Researcher: The binder covers a mostly helical surface of an Asp23/Gls24 family envelope stress response protein from Corynebacterium, along with adjoining loop residues.

The target is MPATSTPRAAPPLDPVPARRAMALARALLGVDGIAALHPGLFGEVALLYPRGRVPGLRVTPGPAPRLEVHVVVDFSAYRRPLSGLAATVRDVVRESGVDLPVDVVFADGTESPVTRRPPR

The starting nanobody is QVQLVESGGGLVQAGGSLRLSCAASGSTFRTLLNGWYRQAPGKQREVVATSLDVGVTNYADSVKGRFTISRDNDKNTVDLQMNNLKPEDTADYYCRALAKLSRTSTAWYWGQGTQVTVSS

This is the structural model for those sequences.
């Protein structure tokens, strides 16, 4: 073990560690205009881990992986161009320490915040 | 309505230490992301350290192992402990936060900066 080794990026066996992905998702859900992270029609959009999953985030396959962030837009809380929301998402991902290019997918929209159960 | 106020900058000899603190003034209910940035004269502003949740942090390679970002719960500040300072660390240091003031009021905030000068 070299005594003078400089810390470097870990090997990319797990480019988004589970704890970082969970914290990132929590931060994104706090952003004005994001009602939810969209899990895909069948739950297929997720980061998968041995002990859980983080819906709405997905790393693309291949030699140049990208992070997809799938968003449900809250139009009751967001009345500005979606390019600004995408820029905020990219900033949050970058600042979280995820070193991947980001694709923001506006997968759905709502006029109401995600907080209430429907009446029965 | 939120102002971030940095403190703890100053002049220090190489090899020394400083602790910067960032306090929010005003009504801040939830901080989604905190960070420290720096800008040396004639250079672009760069990220130094960021924090999402307790224990989820990211550091620039040039400061890893020397700087530590943390929250001081007693003072309600976000601090940057800087050890083994080098002349290359000389810069204006800025606190940044992504903060949620209400359900519809999330924005980035910057402090005014505090100067750190490391003499050789």
């Amino acid at each position: 073990m070299p005594a003078t080794s400089t810390p470097r990026a870990a090997p990319p066996l797990d480019p988004v560690p589970a704890r970082r992905a969970m914290a990132l998702a929590r931060a994104l859900l706090g952003v004005d205009g994001i009602a939810a992270l969209h899990p895909g029609l069948f739950g297929e959009v997720a980061l998968l881990y041995p002990r859980g999953r983080v819906p709405g985030l997905r790393v693309t396959p291949g030699p140049a992986p990208r992070l997809e962030v799938h968003v449900v837009v809250d139009f009751s809380a967001y009345r500005r161009p979606l390019s600004g929301l995408a820029a905020t998402v990219r900033d949050v991902v970058r600042e979280s320490g995820v070193d991947l290019p980001v694709d923001v997918v506006f997968a759905d929209g709502t006029e109401s915040p995600v907080t209430r159960r429907p009446p029965r | 309505q939120v102002q971030l106020v940095e403190s703890g900058g100053g002049l220090v000899q190489a090899g020394g230490s400083l602790r910067l603190s960032c306090a929010a003034s005003g009504s801040t209910f939830r901080t989604l992301l905190n960070g420290w940035y720096r800008q040396a004269p004639g250079k672009q502003r760069e990220v130094v350290a960021t924090s999402l949740d307790v224990g989820v942090t990211n550091y620039a390679d040039s400061v890893k192992g020397r700087f530590t970002i943390s929250r001081d719960n007693d003072k309600n500040t976000v601090d940057l402990q800087m050890n083994n300072l080098k002349p290359e660390d000389t810069a204006d240091y800025y606190c940044r936060a992504l903060a949620k003031l209400s359900r519809t009021s999330t924005a980035w905030y910057w402090g005014q900066g505090t100067q750190v000068t490391v003499s050789s």

Numbering runs sequentially along each chain, with no antibody scheme. What are the comparisons based on?

Modeller: Both the structures and the changes in binding are computed, not measured. Each design is compared with the baseline, the best design so far. Edits always refer to the binder.

Researcher: The first design combines L32D, L33V, D53E and T106N. Binder Leu32 and Leu33 pack on target Gly30 and Glu95, Asp53 grazes target Ala23 and Arg26, and Thr106 hydrogen-bonds to the target's Gly30 backbone.

Modeller: It underperforms the start by a wide margin in silico and has no reliable pose. Putting charge where a leucine packs may be costly, but no edit is isolated.

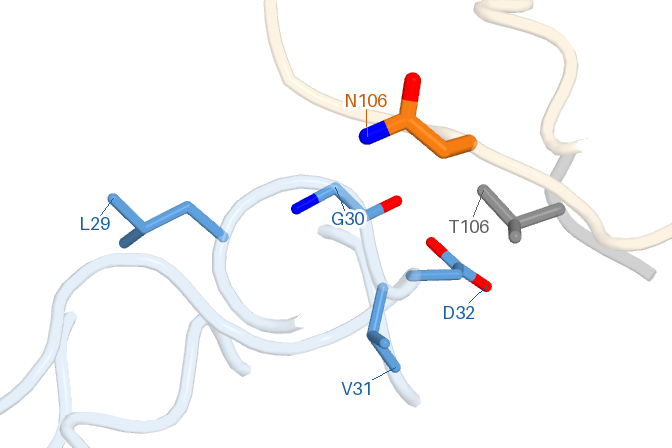
T106N near target Gly30, Val31 and Asp32, with the old side chain gray, the new one orange and target residues blue. Dashes in these pictures mark polar contacts in a single prediction; the text goes by what most predictions agree on, which may be fewer bonds.

Researcher: What about V54S with W108Y? Val54 in CDR2 bonds through its backbone to target Arg19, and Trp108 in CDR3 packs on target Asp91.

Modeller: This pair outperforms in silico and becomes the baseline. Ser54 only brushes the target, while Tyr108 packs on target Asp91, Val92 and Glu95 and hydrogen-bonds to Glu95. Framework Tyr37 gains a bond to target Arg94, though binder Arg96 now sits near that like charge. A hydroxyl reaching a carboxylate plausibly helps, but the edits share the credit.

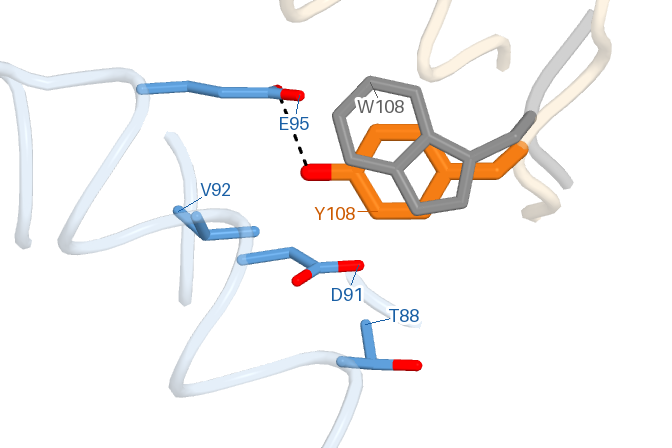
W108Y beside target Asp91, Val92 and Glu95.

Researcher: And S54A, where the serine skims target Arg19, Ala23 and Arg26?

Modeller: It ties in silico, so serine stays. Ala54 recovers the backbone bond to target Arg19, and binder Asp53 packs on target Arg26. The serine hydroxyl seems dispensable.

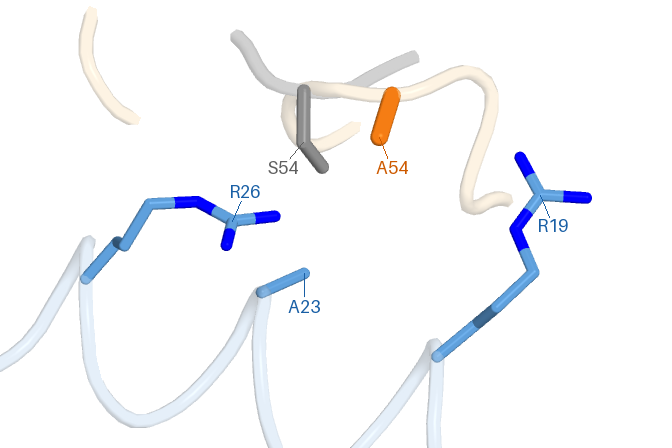
S54A near target Arg19, Ala23 and Arg26.

Researcher: Next are L32P and Y108F. The CDR1 leucine rests on target Gly30, and the tyrosine packs on target Asp91, Val92 and Glu95, also bonding to Glu95.

Modeller: The design underperforms heavily in silico, with no dependable placement. Proline may distort CDR1, and phenylalanine lacks the bonding hydroxyl. Either could matter.

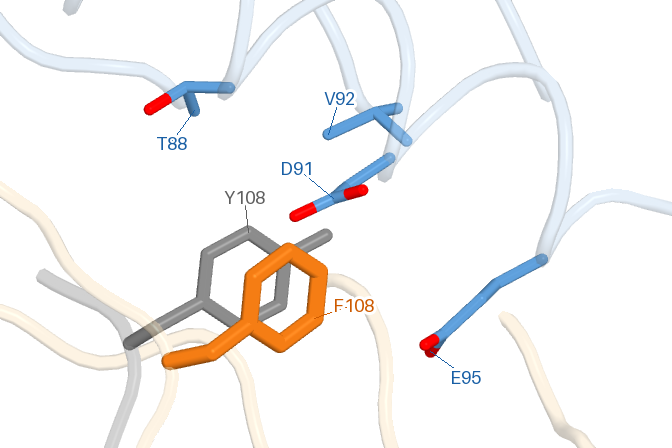
Y108F beside target Asp91, Val92 and Glu95.

Researcher: How about L32T, T57R, N58L and L98I? Binder Leu32 and Asn58 pack on target Gly30 and Gly97. Thr57 grazes target Arg20, and Leu98 grazes target Val31 and Val92.

Modeller: In silico it falls far below the baseline, and its pose is uncertain. An arginine near target Arg20 could be repelled, among other possible causes.

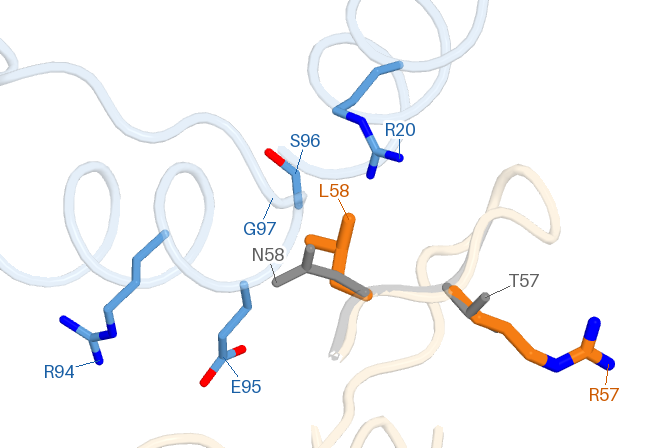
N58L and T57R overlaid on the baseline pose, near target Arg20, Glu95 and Gly97.

Researcher: Take L33Y, L52F, R96L and Y108R. Leu33 packs on target Val92 and Glu95, and Leu52 on target Ala23 and Ser96. Binder Arg96 forms salt bridges with target Asp91 and Glu95, which Tyr108 also contacts.

Modeller: These greatly underperform in silico, yielding no trustworthy complex. Leucine cannot pair with the acids, and aromatic rings may crowd the helices.

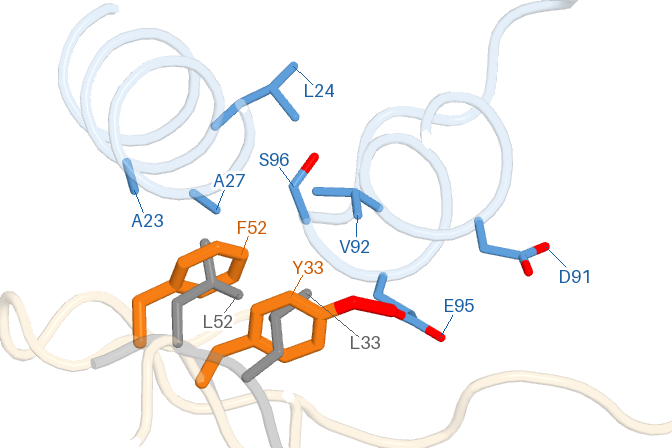
L52F and L33Y near target Ala23, Val92, Glu95 and Ser96.

Researcher: What does L32R do alone, replacing the leucine against target Gly30?

Modeller: That single edit underperforms severely in silico and leaves the pose unresolved. Glycine exposes the target backbone to close packing, which probably suits leucine better than a long, charged side chain. The aspartate, proline and threonine designs are consistent with a need for leucine's nonpolar bulk.

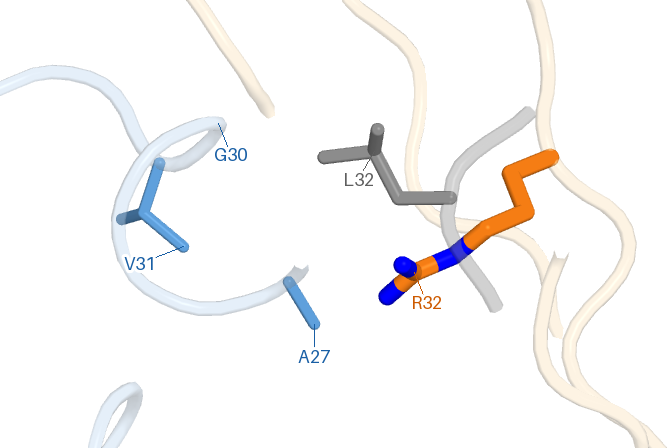
L32R overlaid on the baseline pose, near target Ala27, Gly30 and Val31.

Researcher: Consider L33H, T50H, T104E and T106M. Leu33 and Thr50 pack on target Glu95, with Thr50 bonding to its backbone. Thr104 skims target Asp32, while Thr106 bonds to target Gly30 and Asp32 and packs on Val31.

Modeller: The set badly underperforms in silico, without a credible pose. Methionine lacks threonine's hydroxyl, and glutamate brings negative charge toward target Asp32. Both are plausible costs.

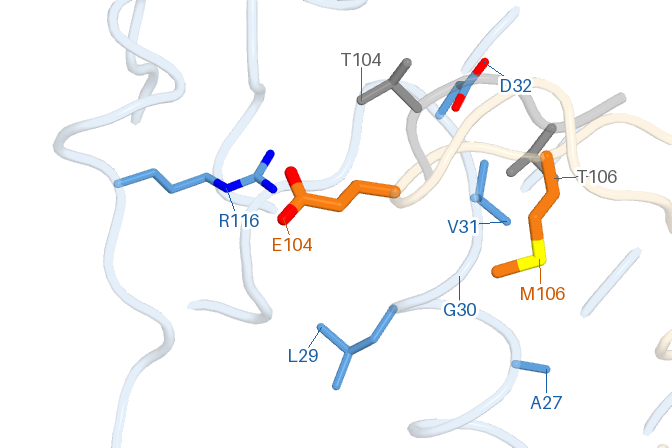
T106M and T104E overlaid on the baseline pose, near target Gly30, Val31 and Asp32.

Researcher: And L32G, T57I, T106K and Y108D? Binder Leu32 and Thr106 meet the target's Gly30 loop region, Thr57 brushes target Arg20, and Tyr108 lies against target Asp91 and Glu95.

Modeller: It is far behind in silico, and no firm pose emerges. Glycine removes a packing side chain, and aspartate would face the target's acids, probably unfavorably.

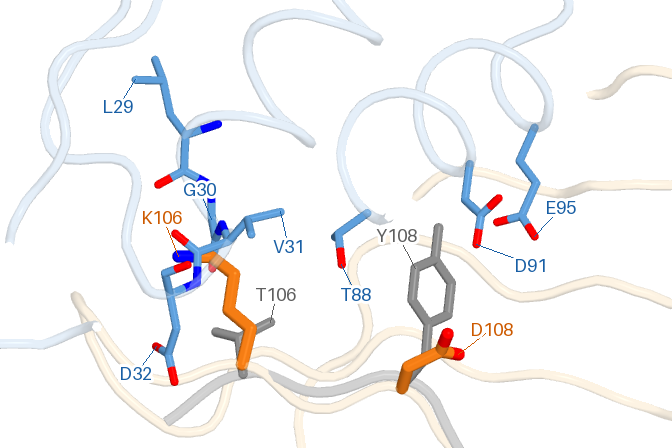
T106K and Y108D overlaid on the baseline pose, near target Gly30, Asp32, Asp91 and Glu95.

Researcher: Now L33K, T50K, G55E and S105R. Leu33 and Thr50 both lean on target Glu95. Gly55 lightly touches target Arg19, as Ser105 does target Asp32.

Modeller: They underperform by a long way in silico, and the binder cannot be placed reliably. Each new charge complements a target neighbor, yet that is not enough. Perhaps the lysines cannot fit where shorter residues pack.

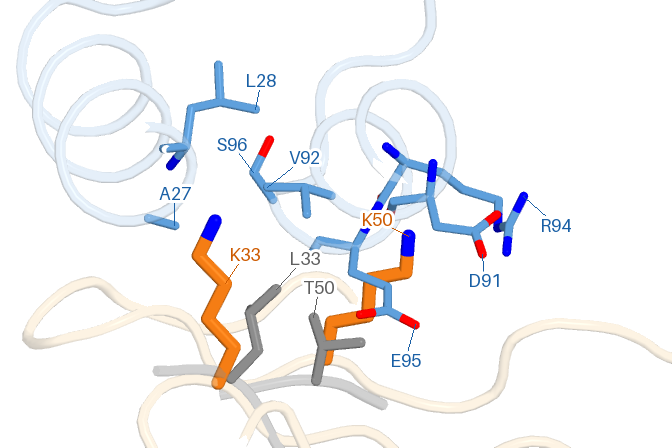
L33K and T50K overlaid on the baseline pose, near target Val92, Glu95 and Ser96.

Researcher: What about L52R and V56E in CDR2? Leu52 packs on target Ala23 and Ser96, and Val56 on target Arg19, Arg20 and Ala23.

Modeller: The pair sharply underperforms in silico, with its pose in doubt. Both edits put charge against the target alanine's methyl group, so this patch likely prefers nonpolar cover despite its arginines.

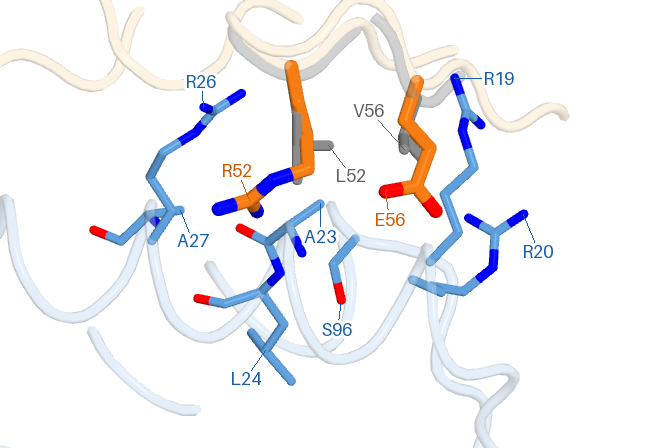
L52R and V56E overlaid on the baseline pose, near target Arg19, Arg20, Ala23 and Ser96.

Researcher: Then T50Y and V56W? Thr50 bonds to the target's Glu95 backbone, and Val56 sits on target Arg19, Arg20 and Ala23.

Modeller: In silico the design underperforms markedly, and no convincing complex forms. Large rings may not fit where compact, branched side chains do.

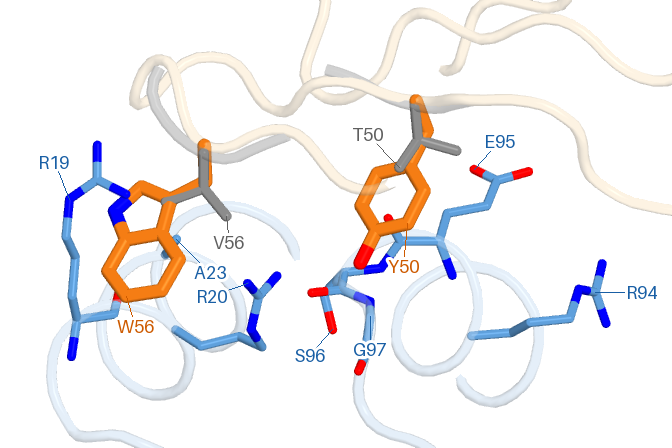
V56W and T50Y overlaid on the baseline pose, near target Arg19, Arg20, Ala23 and Glu95.

Researcher: Another design has L33I, S54H, T106Y and Y108H. Leu33 and Tyr108 pack on target Val92 and Glu95, Ser54 skims target Arg19, and Thr106 bonds to target Gly30 and Asp32.

Modeller: It trails far behind in silico, lacking a settled pose. Tyrosine may be too bulky for the target loop, and histidine too short to reach target Glu95.

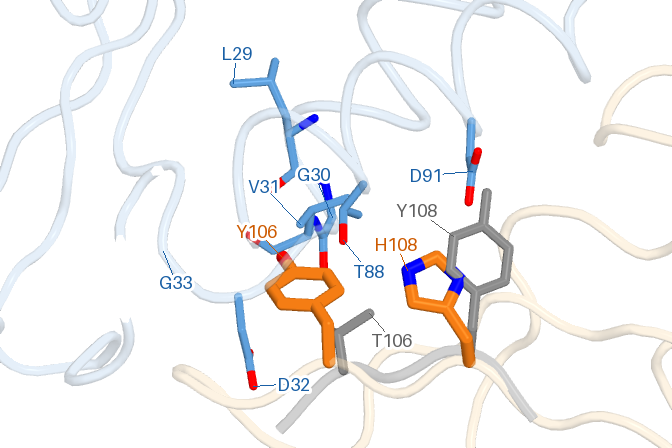
T106Y and Y108H overlaid on the baseline pose, near target Gly30, Asp32 and Asp91.

Researcher: How do L33T, L52H, D53E and T104R fare? The leucines pack on target Val92, Glu95, Ala23 and Ser96. Asp53 forms a salt bridge with target Arg26, and Thr104 grazes target Asp32.

Modeller: They underperform drastically in silico, with no clear placement. Making both leucines polar could weaken packing against the helices, though the other edits may contribute.

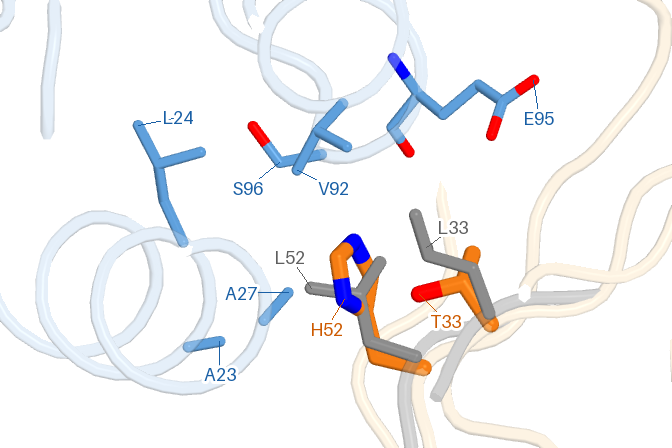
L52H and L33T overlaid on the baseline pose, near target Ala23, Val92 and Glu95.

Researcher: And T28I? That CDR1 threonine makes no lasting contact with the target.

Modeller: It outperforms in silico and joins the baseline. Ile28 makes no lasting contact either, but binder Thr106 gains a bond to the target's Asp32 backbone. The effect may be indirect, since the contacts do not explain the link.

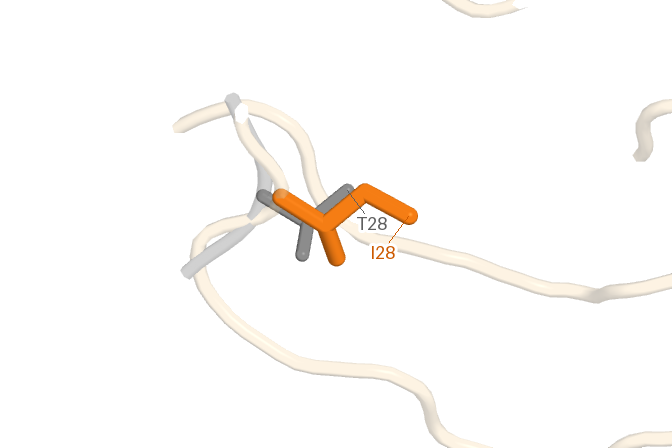
T28I, with no target residue close enough to draw.

Researcher: Next come T57A and S105D. Thr57 and Ser105 bond through their backbones to target Arg20 and Asp32, respectively.

Modeller: This design underperforms in silico. Ala57 keeps its bond, but Asp105 only grazes target Asp32. Binder Tyr37 and Tyr108 lose their packing on target Glu95, and Tyr108 also loses its bond there. Repulsion between the aspartates may shift CDR3.

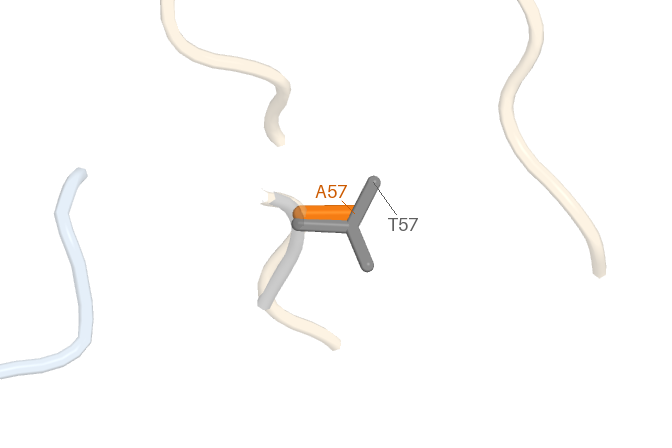
T57A, with no target residue near enough to show.

Researcher: What of S54G, S105R, T106S and Y108F? Ser54 brushes target Ala23 and Arg26, Ser105 bonds to target Asp32, Thr106 grips target Gly30 through Asp32, and Tyr108 bonds to target Glu95.

Modeller: Together they strongly underperform in silico. Gly54 skims target Arg19, and Arg105 keeps the backbone bond. Ser106 still bonds to target Asp32 but loses its packing and the Gly30 bond, while Phe108 packs without hydrogen-bonding. The missing methyl and hydroxyl are likely costs.

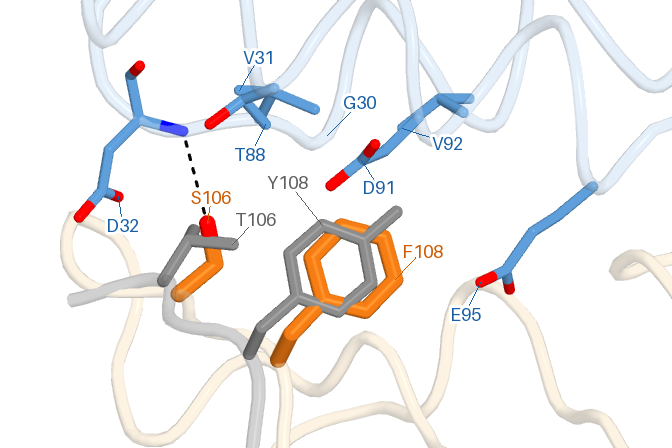
Y108F and T106S near target Gly30, Asp32, Asp91 and Glu95.

Researcher: And T31I, N34M, S54G and L101P? Of the old residues, only Ser54 touches the target, lightly, at Ala23 and Arg26.

Modeller: The combination outperforms in silico, and all its edits enter the baseline. Gly54 bonds through its backbone to target Arg19, while the others remain out of steady contact. Binder Asn58 gains a bond to the target's Glu95 backbone and packs on its Ser96, though Leu33 leaves target Glu95. The loops may settle differently, but no single edit can be credited.

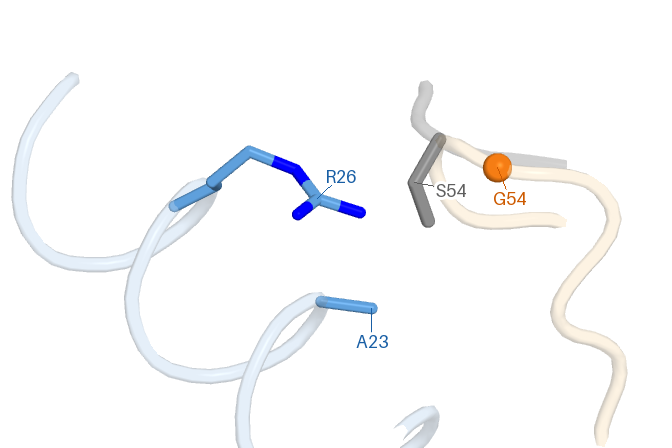
S54G near target Ala23 and Arg26.

Researcher: What about S105R, T106S, A107P and Y108F? Ser105 grazes target Asp32, Thr106 holds target Gly30 through Asp32, Ala107 has no steady contact, and Tyr108 bonds to target Glu95 and the Val92 backbone.

Modeller: The design underperforms by a large margin in silico, although Arg105 forms a salt bridge with target Asp32, which Pro107 brushes. Ser106 loses packing on target Val31 and Asp32. Phe108 packs on target Thr88 and Val92 without hydrogen bonds, and binder Arg96 loses its bridge to target Asp91. Those losses apparently outweigh the new charge pair.

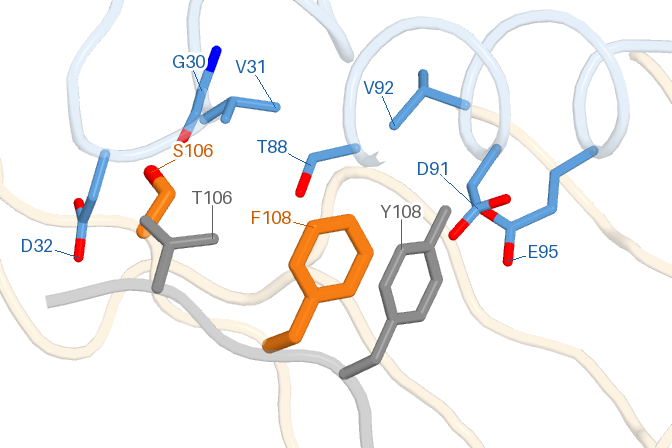
Y108F and T106S beside target Val31, Asp32, Thr88 and Val92.

Researcher: Which design is best overall, and what does this target want?

Modeller: The best carries T28I, T31I, N34M, V54G, L101P and W108Y. It far outperforms the start in silico, with a confidently predicted interface.

Its sequence is QVQLVESGGGLVQAGGSLRLSCAASGSIFRILLMGWYRQAPGKQREVVATSLDGGVTNYADSVKGRFTISRDNDKNTVDLQMNNLKPEDTADYYCRALAKPSRTSTAYYWGQGTQVTVSS

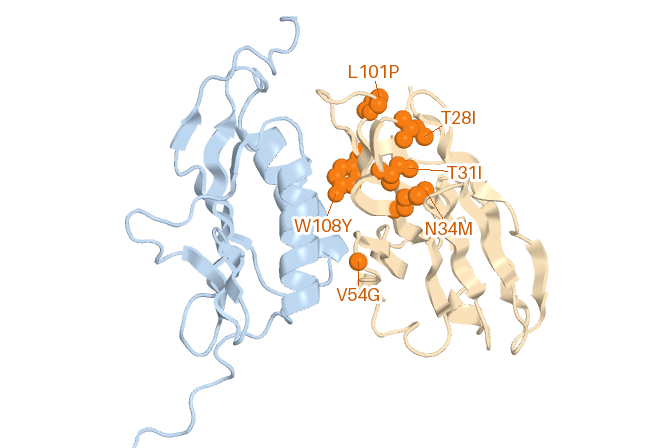
The whole final complex, with the target pale blue, the binder pale orange and side chains that differ from the start as orange spheres.

Modeller: The predictions favor surrounding target Glu95 with hydrogen-bonding partners: binder Tyr37, Thr50, Asn58 and Tyr108, with Arg96 bridging to both Glu95 and Asp91. Around target Gly30 to Asp32, they favor leucine at binder position 32 and threonine at 106, which both packs and bonds, with Lys100 bonding to the target backbone. Over target Ala23, they favor the nonpolar Leu52 and Val56, with a small residue at 54 and backbone bonds to target Arg19 and Arg20. Edits away from direct contact can also improve predicted binding.

They disfavor charges or large rings at binder positions 32, 33, 50, 52 and 56, acids facing the target's acids, and replacing Thr106 or Tyr108. Of those warnings, only arginine at 32 rests on an isolated edit, and the rest are inferred from combinations.